The starting design is an antibody Fv that rests on its target mainly through the heavy chain, with CDR-H2 against a helical surface and CDR-H1 and CDR-H3 reaching toward the N-terminal segment. The target is an OmpR/PhoB-type domain-containing protein from Colwellia, possibly just one domain of it. All structures here are computer models, and every effect on binding is predicted from them rather than measured.

Target sequence: MLISDKIIIADVEIFPGSREVYCCNRLVTLTGLEFNLLWLLMSDFPQLVTRESIAEHIFKRSLVESNRSINMHISAIRKKLLVNTDKSRIKTFRGEGYVF

Starting design: VH: QITLKESGPTLVKPTQTLTLTCTVSGFDLIFYKLHWIRQPPGKALEWLGVIKYFSTTSYNAAFMSRLTITKDNSKNQVVLTMNNMDPVDTATYYCARDSNSRQPIDYWGQGTLVTVSS VL: DIQMTQSPSSLSASVGDRVTITCKASQDIDRTLAWYQQKPGKAPKLLIYDATSRHTGVPDRFSGSGYGTDFTFTISSLQPEDIATYFCQQGFYLPWTFGQGTKLEIK

Backbone model:
């Protein structure tokens, strides 16, 4: 099995080839869109990912059409990444985007 | 075997548009970020920009008004387009593979010298 | 933009010598610093990443140290095949920036 590349930021590891995410060495189960969104955020670390970029590249729709979906997916990812910690790993820049 | 190869014109006249193609093999372009970096003769390397997963891009602000990077995963190609070339843009142009967060660039193309003169 | 100042610009040493090259960043870049080797007419090769970690297949004689703004690259015992230009690169801020290089020659 070839695991192509992984991205490690602090205690979060993402494996794009196998589509796995570990947080604190525990497997985290994400939906396909949640995974792609997390992958985008982690790949741009430490730069901000704009809501426009998320709409275009993850949801493939205009920002107006994507606003609710972006909010829901970010919230789901945050909840799933709070394993053994109370500190959020995704910072919101209101109206602009997110930084992992 | 991982390879990256830059191809395109080696001589460009001032004001013309440069188009360079990086053709990759030995890895799946969908899982990697590719950078364009240039080295003017006798000078330090200059980072131009990167195309990332999902075809998002980041450009060096010094060049972003005239720089576009695109890719086609099915053709294993990344394309650099740079408008309004000037003699100061004479350099060796490299494409390079980002190894992810811990290894910034693990494979470089051989580079192609682009001369801008009338 | 982060300036990377590399010293010395050229260096001449004998086989077996310990060689040290330094790189100074104009701002704190944590440990996000890589070292590359480039021989004339050839593509650069990654030697050290994250300031101290050797890339796969890189001989033990190559090492890196430092944190923040001051970084050091060392060849513990110079070999004839080590003739090249060496340069550092910071990857903490965009745009990525490179040192101007150190040309290493054998006496």
């Amino acid at each position: 099995m070839l695991i192509s590349d992984k991205i490690i930021i602090a205690d979060v590891e993402i494996f794009p080839g196998s589509r796995e995410v570990y947080c604190c060495n525990r497997l985290v189960t994400l939906t396909g869109l949640e995974f792609n969104l997390l992958w985008l955020l982690m790949s741009d670390f430490p730069q901000l990912v704009t809501r426009e970029s998320i709409a275009e590249h993850i949801f493939k729709r205009s920002l107006v059409e994507s606003n609710r979906s972006i909010n829901m997916h970010i919230s789901a990812i945050r909840k799933k990444l709070l394993v053994n910690t109370d500190k959020s790993r995704i910072k919101t820049f209101r109206g602009e985007g997110y930084v992992f | 075997q991982i390879t990256l190869k830059e191809s395109g014109p080696t001589l460009v006249k001032p004001t013309q548009t440069l188009t360079l193609t990086c053709t990759v093999s030995g890895f799946d372009l969908i899982f990697y970020k590719l950078h364009w970096i240039r080295q003017p003769p006798g000078k330090a390397l200059e980072w131009l920009g990167v195309i990332k997963y999902f075809s998002t891009t980041s450009y060096n602000a010094a060049f972003m008004s005239r720089l576009t990077i695109t890719k086609d995963n099915s053709k294993n190609q990344v394309v650099l387009t740079m408008n309004n070339m000037d003699p100061v843009d004479t350099a060796t142009y490299y494409c390079a593979r980002d190894s992810n967060s811990r290894q910034p660039i693990d494979y470089w193309g051989q580079g192609t010298l682009v001369t801008v003169s009338s | 933009d982060i300036q990377m100042t590399q010293s010395p610009s050229s260096l001449s040493a004998s086989v077996g010598d310990r060689v040290t090259i330094t790189c100074k960043a104009s701002q704190d870049i944590d440990r996000t610093l890589a070292w590359y080797q480039q021989k004339p007419g050839k593509a650069p090769k990654l030697l050290i990443y994250d300031a101290t970690s050797r890339h796969t297949g890189v001989p033990d004689r190559f090492s890196g140290s430092g944190y923040g703004t001051d970084f050091t690259f060392t060849i513990s015992s110079l070999q004839p095949e080590d003739i090249a230009t060496y340069f550092c690169q910071q990857g903490f801020y965009l745009p990525w920036t490179f040192g101007q290089g150190t040309k290493l020659e054998i006496k």

Numbering is sequential along each chain. Binder residues carry HC or LC for heavy or light chain, and unprefixed residues belong to the target.

HC Phe54 lies against Asn36, Trp39, Leu40, His57 and Ile58, with HC Tyr53 on Ile7, Trp39 and Ser43, while HC Phe31 covers Pro16, Gly17 and Trp39. Beside this largely nonpolar patch, HC Lys52 forms a salt bridge with Asp44. The light chain meets the target at Gln47.

The first variant, LC L94F in CDR-L3, leaves predicted binding essentially unchanged. Leucine and phenylalanine both lean on Gln47, and the larger ring finds no new partner along this loop. The starting design remains the current lead.

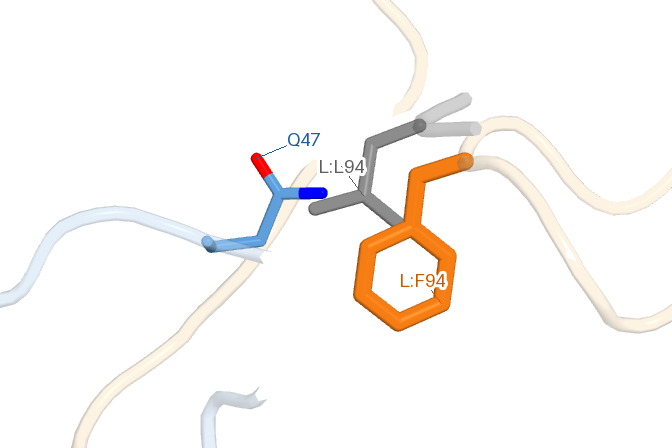
LC L94F beside target Gln47, with the old side chain in gray, the new one in orange and the target in blue. Only one of the repeated predictions is pictured each time, with dashes for its possible hydrogen bonds; a bond that most other predictions lack is treated as absent in the text.

HC N100Y, in CDR-H3, also makes little difference to expected affinity. The asparagine touches Asp5 and Ile7, whereas the tyrosine hydrogen-bonds to Asp5 but leaves Ile7, and HC Lys33 settles against Ser43. The gains and losses may simply cancel, and the swap is not kept.

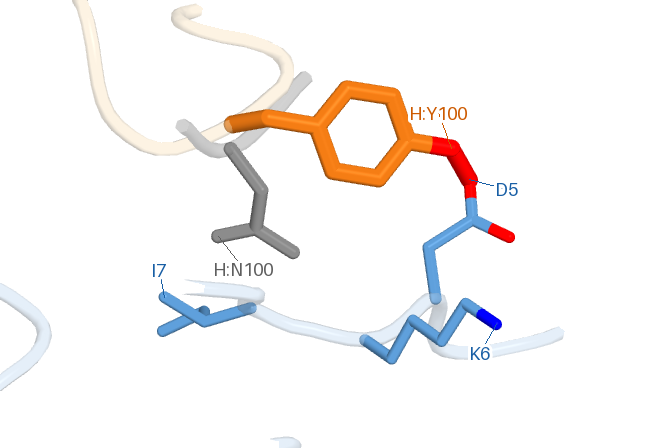
HC N100Y with target Asp5, Lys6 and Ile7.

HC K33H, in CDR-H1, is predicted to strengthen binding. The lysine donates a hydrogen bond to the Ser43 backbone, while the histidine bonds to Asp44 in a shifted pose. HC Tyr53 now hydrogen-bonds to the Leu40 backbone, HC Thr56 bonds to His57, and HC Phe31 reaches Leu2. In exchange, HC Tyr53 leaves Ile7 and HC Phe54 leaves Asn36 and Trp39. A shorter, more rigid polar side chain may let the neighbouring loop seat better against the helices. This variant becomes the current lead.

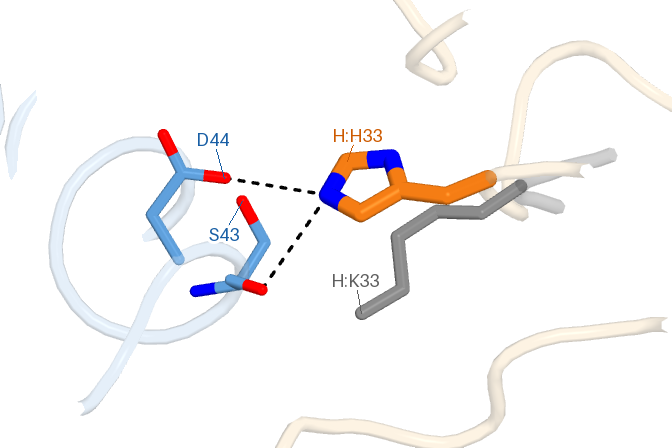
HC K33H with target Ser43 and Asp44.

With HC T56N in CDR-H2, predicted binding is weaker. Asparagine still touches His57 but lacks the threonine's hydrogen bond to it. The binder moves, and HC Tyr53 loses its bond to Leu40, although HC Phe54 gains contact with Asn36, Trp39 and Ile58. The compact, branched threonine seems to fit better here, and it stays.

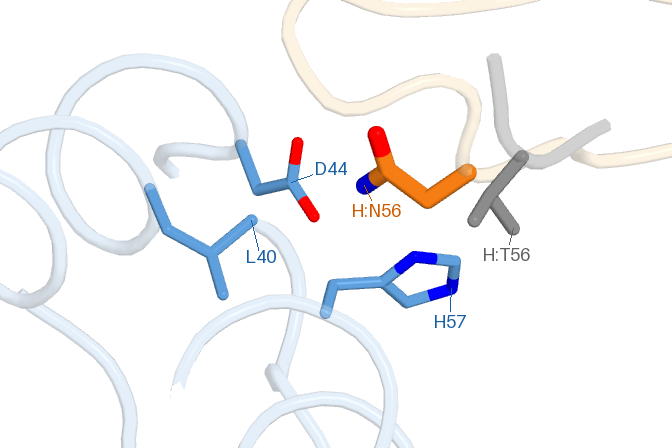
HC T56N with target Leu40, Asp44 and His57.

HC F31I, in CDR-H1, is expected to reduce affinity. The phenyl ring spans Leu2, Pro16, Gly17 and Trp39, and isoleucine trades that whole surface for Asp5. In the altered pose, HC Tyr53 bonds to Trp39 and Ser43 instead of Leu40, and LC Asp30 forms a salt bridge with Lys91, but HC Tyr32 comes off Asp5 and HC Phe54 no longer rests on His57. The new polar contacts apparently cannot replace a flat ring lying on a proline-glycine loop.

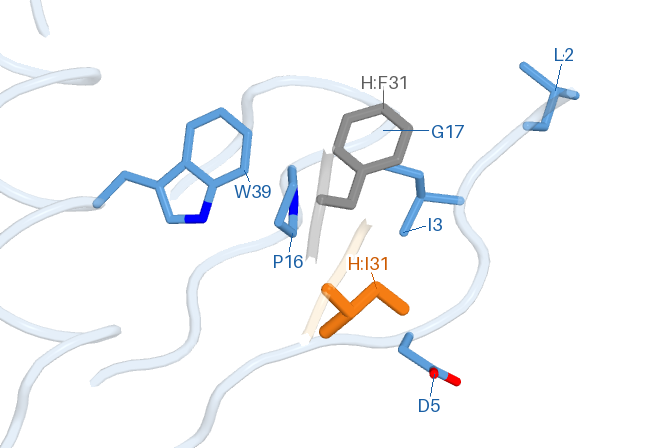
HC F31I among target Leu2, Asp5, Pro16, Gly17 and Trp39.

The CDR-H3 swap HC S101R is predicted to weaken binding. Serine has no consistent partner in the current lead, while arginine reaches the Lys6 backbone and the Fv repositions. LC Thr32 bonds to the Pro46 backbone, and LC Phe92 moves from Pro46 to Leu48. These added contacts do not explain the loss, though ordering a long, charged side chain may carry a cost.

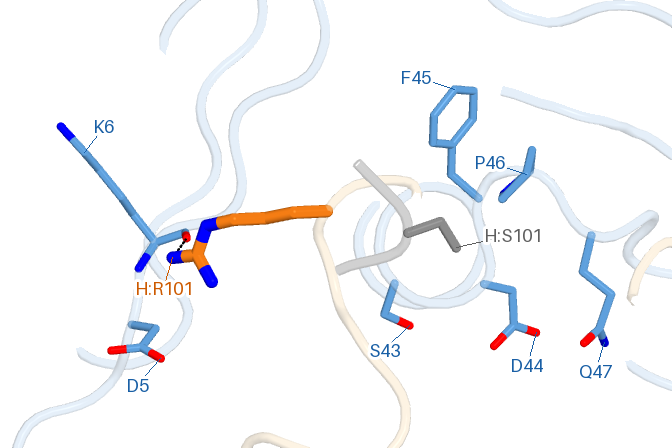
HC S101R with target Asp5, Lys6 and the stretch from Ser43 to Gln47.

For HC Y32R in CDR-H1, predicted binding is weaker. The tyrosine rests on Asp5, so arginine might seem a natural salt-bridge partner. The variant, however, yields no reliable binding geometry, which leaves the structural cause unknown. The current lead still carries only HC K33H.

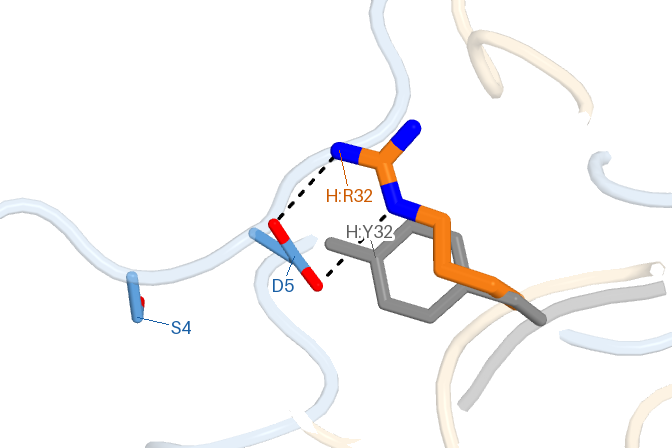
HC Y32R near target Ser4 and Asp5.

LC D30K/F92W, spanning CDR-L1 and CDR-L3, has no appreciable effect on expected affinity. Neither aspartate nor lysine at LC position 30 engages the target consistently. At LC position 92, tryptophan retains the phenylalanine's contact with Pro46 and its backbone hydrogen bond to Gln47, and extends onto Phe45. Despite the added aromatic contact, the pair is not carried forward.

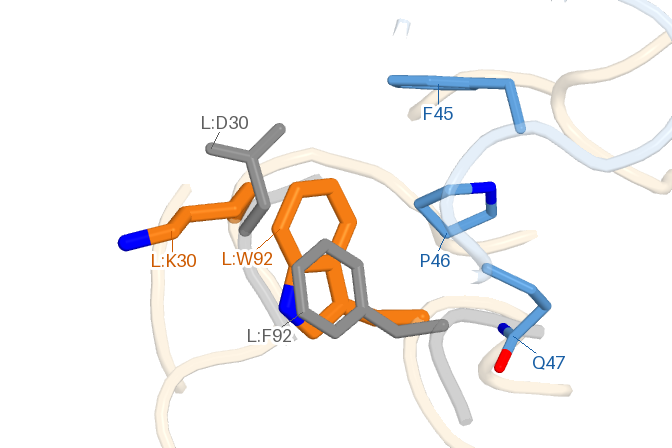
LC D30K/F92W with target Phe45, Pro46 and Gln47.

HC F31W is predicted to weaken binding. Like isoleucine, tryptophan ends up on Asp5, away from Leu2, Pro16, Gly17 and Trp39. The pose changes, bringing new contacts with Trp39 from CDR-H2 but again separating HC Tyr32 from Asp5 and breaking the bond from HC Tyr53 to Leu40. Taken together, these swaps suggest that the site selects for phenylalanine's size and shape, beyond hydrophobic or aromatic character.

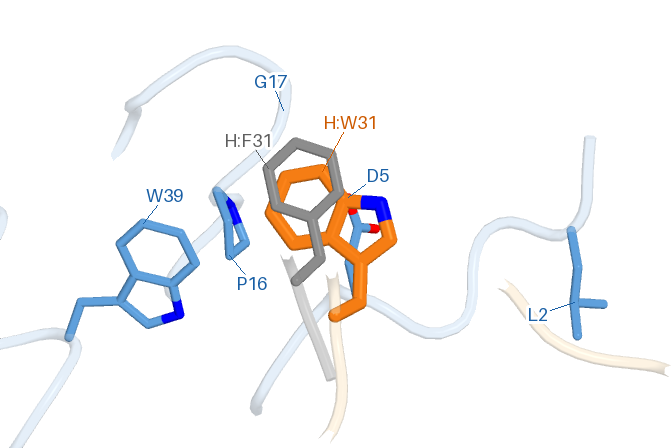
HC F31W among target Leu2, Asp5, Pro16, Gly17 and Trp39.

On its own, LC F92W is expected to enhance affinity. The indole covers Phe45 as well as Pro46, and the broader nonpolar contact plausibly outweighs the backbone hydrogen bond to Gln47, which is absent in this model. The comparison with the earlier pair suggests that LC D30K offsets the benefit, although no direct contact shows why. LC Trp92 joins HC His33 in the current lead.

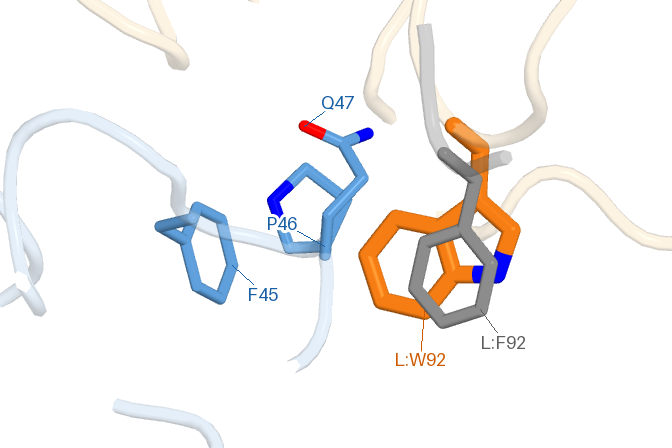
LC F92W with target Phe45, Pro46 and Gln47.

With HC Y53F in CDR-H2, predicted binding is much weaker. The ring stays on Trp39 and Ser43, but without the hydroxyl it cannot bond to the Leu40 backbone. HC Thr56 also loses its hydrogen bond to His57, while HC Phe54 gains contact with Trp39 and Ile58. One reading is that a bulky ring is worth accommodating here only if it also satisfies the nearby backbone.

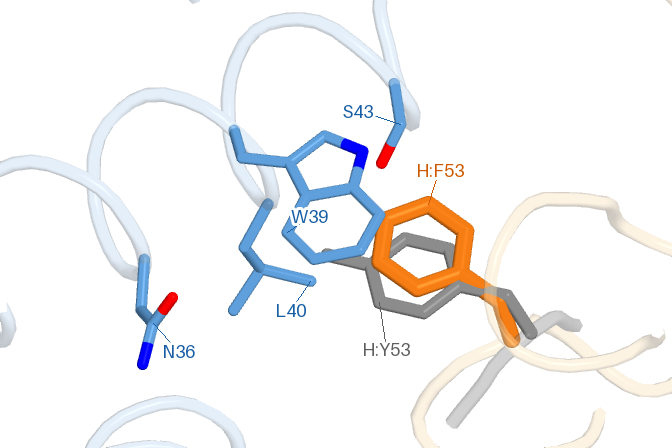
HC Y53F with target Asn36, Trp39, Leu40 and Ser43.

HC H33A is expected to reduce affinity sharply. In the model of the current lead, the histidine bonds to the Ser43 backbone, which a methyl group cannot do. The alanine variant cannot be placed on the target with confidence, so the explanation is tentative, but lysine and histidine both supply a polar anchor that alanine lacks.

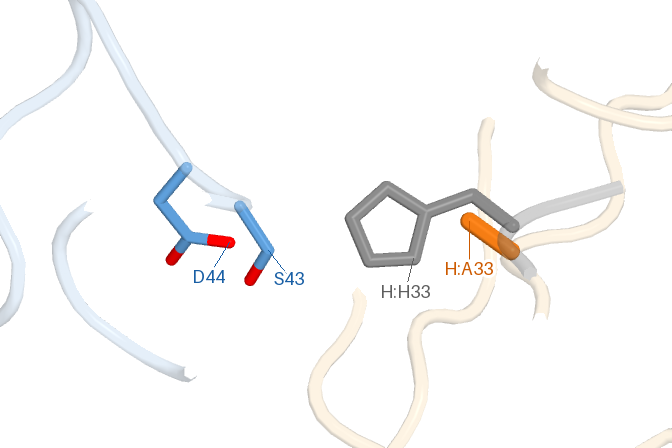
HC H33A near target Ser43 and Asp44.

HC T56L/S99Y, in CDR-H2 and CDR-H3, is predicted to weaken binding. Leucine replaces the hydrogen bond to His57 with nonpolar contact to Leu40 and His57, and tyrosine lies on Asp5 where serine only grazes Ile7. HC Phe54 gains contacts, but HC Phe31 leaves Leu2, and HC His33 and HC Tyr53 lose their bonds to the target backbone. Those losses may outweigh the added packing, though neither swap can be blamed individually. Both are dropped.

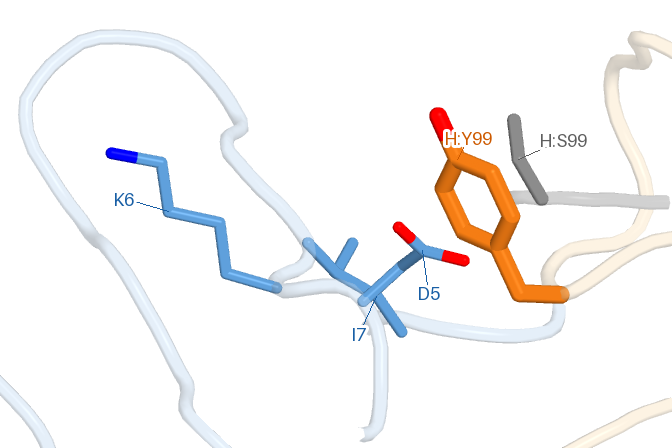
HC S99Y with target Asp5, Lys6 and Ile7.

For HC Y53V, predicted binding is stronger. Valine keeps the contact with Trp39 while giving up Ser43 and the bond to Leu40. HC His33 now closes against Ser43 and HC Phe54 regains Asn36 and Trp39, although HC Thr56 loses its bond to His57. Phenylalanine at HC position 53 loses the same hydrogen bonds, so neither bond can be essential. More likely, a small side chain lets its neighbours approach the helix, whereas phenylalanine keeps tyrosine's bulk without its polar compensation. This variant becomes the current lead.

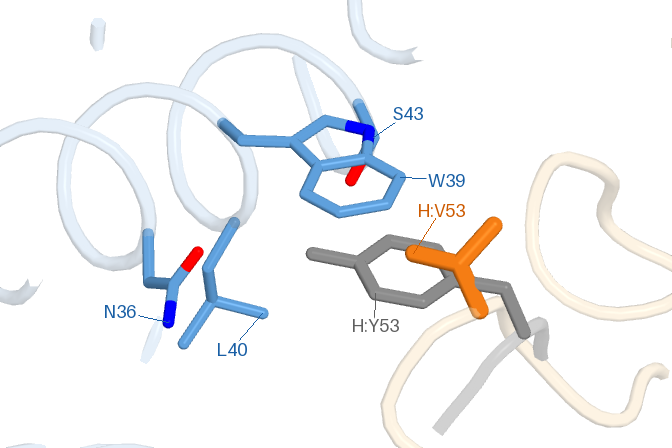
HC Y53V with target Asn36, Trp39, Leu40 and Ser43.

HC S55G/N100L is expected to enhance affinity. In CDR-H3, leucine keeps the asparagine's contact with Ile7, a good match for an aliphatic side chain, and also reaches Ser43. HC His33 adds a hydrogen bond to Asp44, and HC Ser101 bonds to the backbone of Ile8 in the target's strand. Meanwhile, HC Phe31 loses Ser4, HC Phe54 loses Asn36, and HC Tyr32 gives up a bond to the Asp5 backbone. Neither serine nor glycine at HC position 55 has a lasting target contact, but glycine could relax the CDR-H2 turn, so the credit cannot be divided. Both swaps are kept.

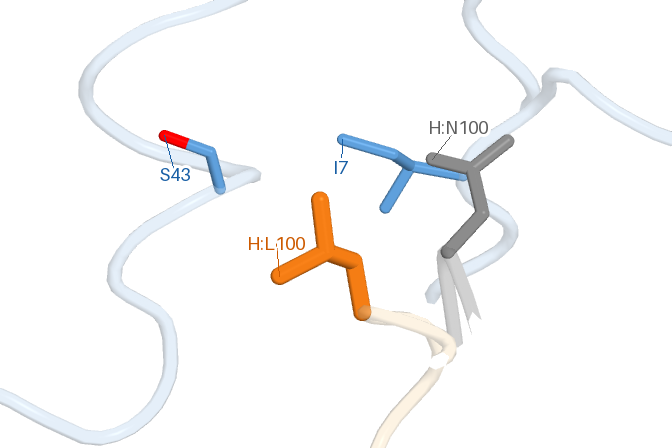
HC N100L with target Ile7 and Ser43, the previous binder superposed on the new pose.

The best design overall combines HC K33H/Y53V/S55G/N100L with LC F92W. Its predicted binding is much stronger than that of the starting design, and its interface is modelled with confidence.

Final design: VH: QITLKESGPTLVKPTQTLTLTCTVSGFDLIFYHLHWIRQPPGKALEWLGVIKVFGTTSYNAAFMSRLTITKDNSKNQVVLTMNNMDPVDTATYYCARDSLSRQPIDYWGQGTLVTVSS VL: DIQMTQSPSSLSASVGDRVTITCKASQDIDRTLAWYQQKPGKAPKLLIYDATSRHTGVPDRFSGSGYGTDFTFTISSLQPEDIATYFCQQGWYLPWTFGQGTKLEIK

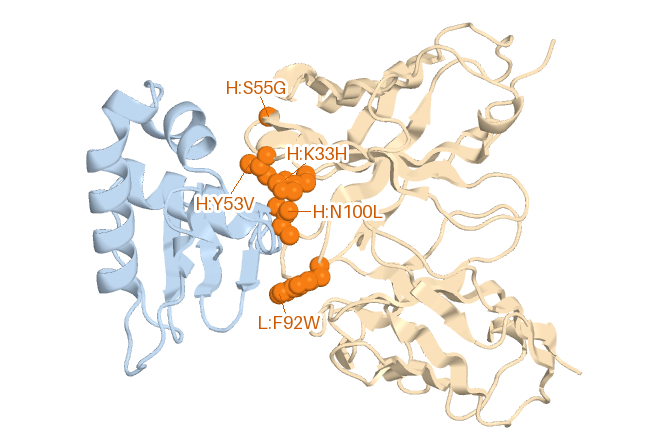
The whole final complex, with the target in pale blue, the binder in pale orange and side chains that differ from the start as orange spheres.

Against this target, the predictions favor closely fitted nonpolar side chains around Trp39: phenylalanine at HC position 31 over Pro16 and Gly17, a small branched valine at HC position 53, and HC Phe54 reaching across to Leu40, His57 and Ile58. Next to them, Ser43 and Asp44 call for polar partners, supplied by the hydrogen bonds of HC His33 and the salt bridge of HC Lys52. HC Lys52 and HC Phe54 are never varied, so their importance rests on modelled contacts alone. Around this centre, the models favor HC Tyr32 on Asp5, a compact HC Thr56 on His57, a broad LC Trp92 over Phe45 and Pro46, and HC Leu100 on Ile7 in combination with HC Gly55.

The predictions argue against isoleucine or tryptophan at HC position 31, alanine at HC position 33, phenylalanine at HC position 53, asparagine at HC position 56, and arginine at HC position 32 or 101. An added contact is worth little if the surrounding loops must give up their fit to make it.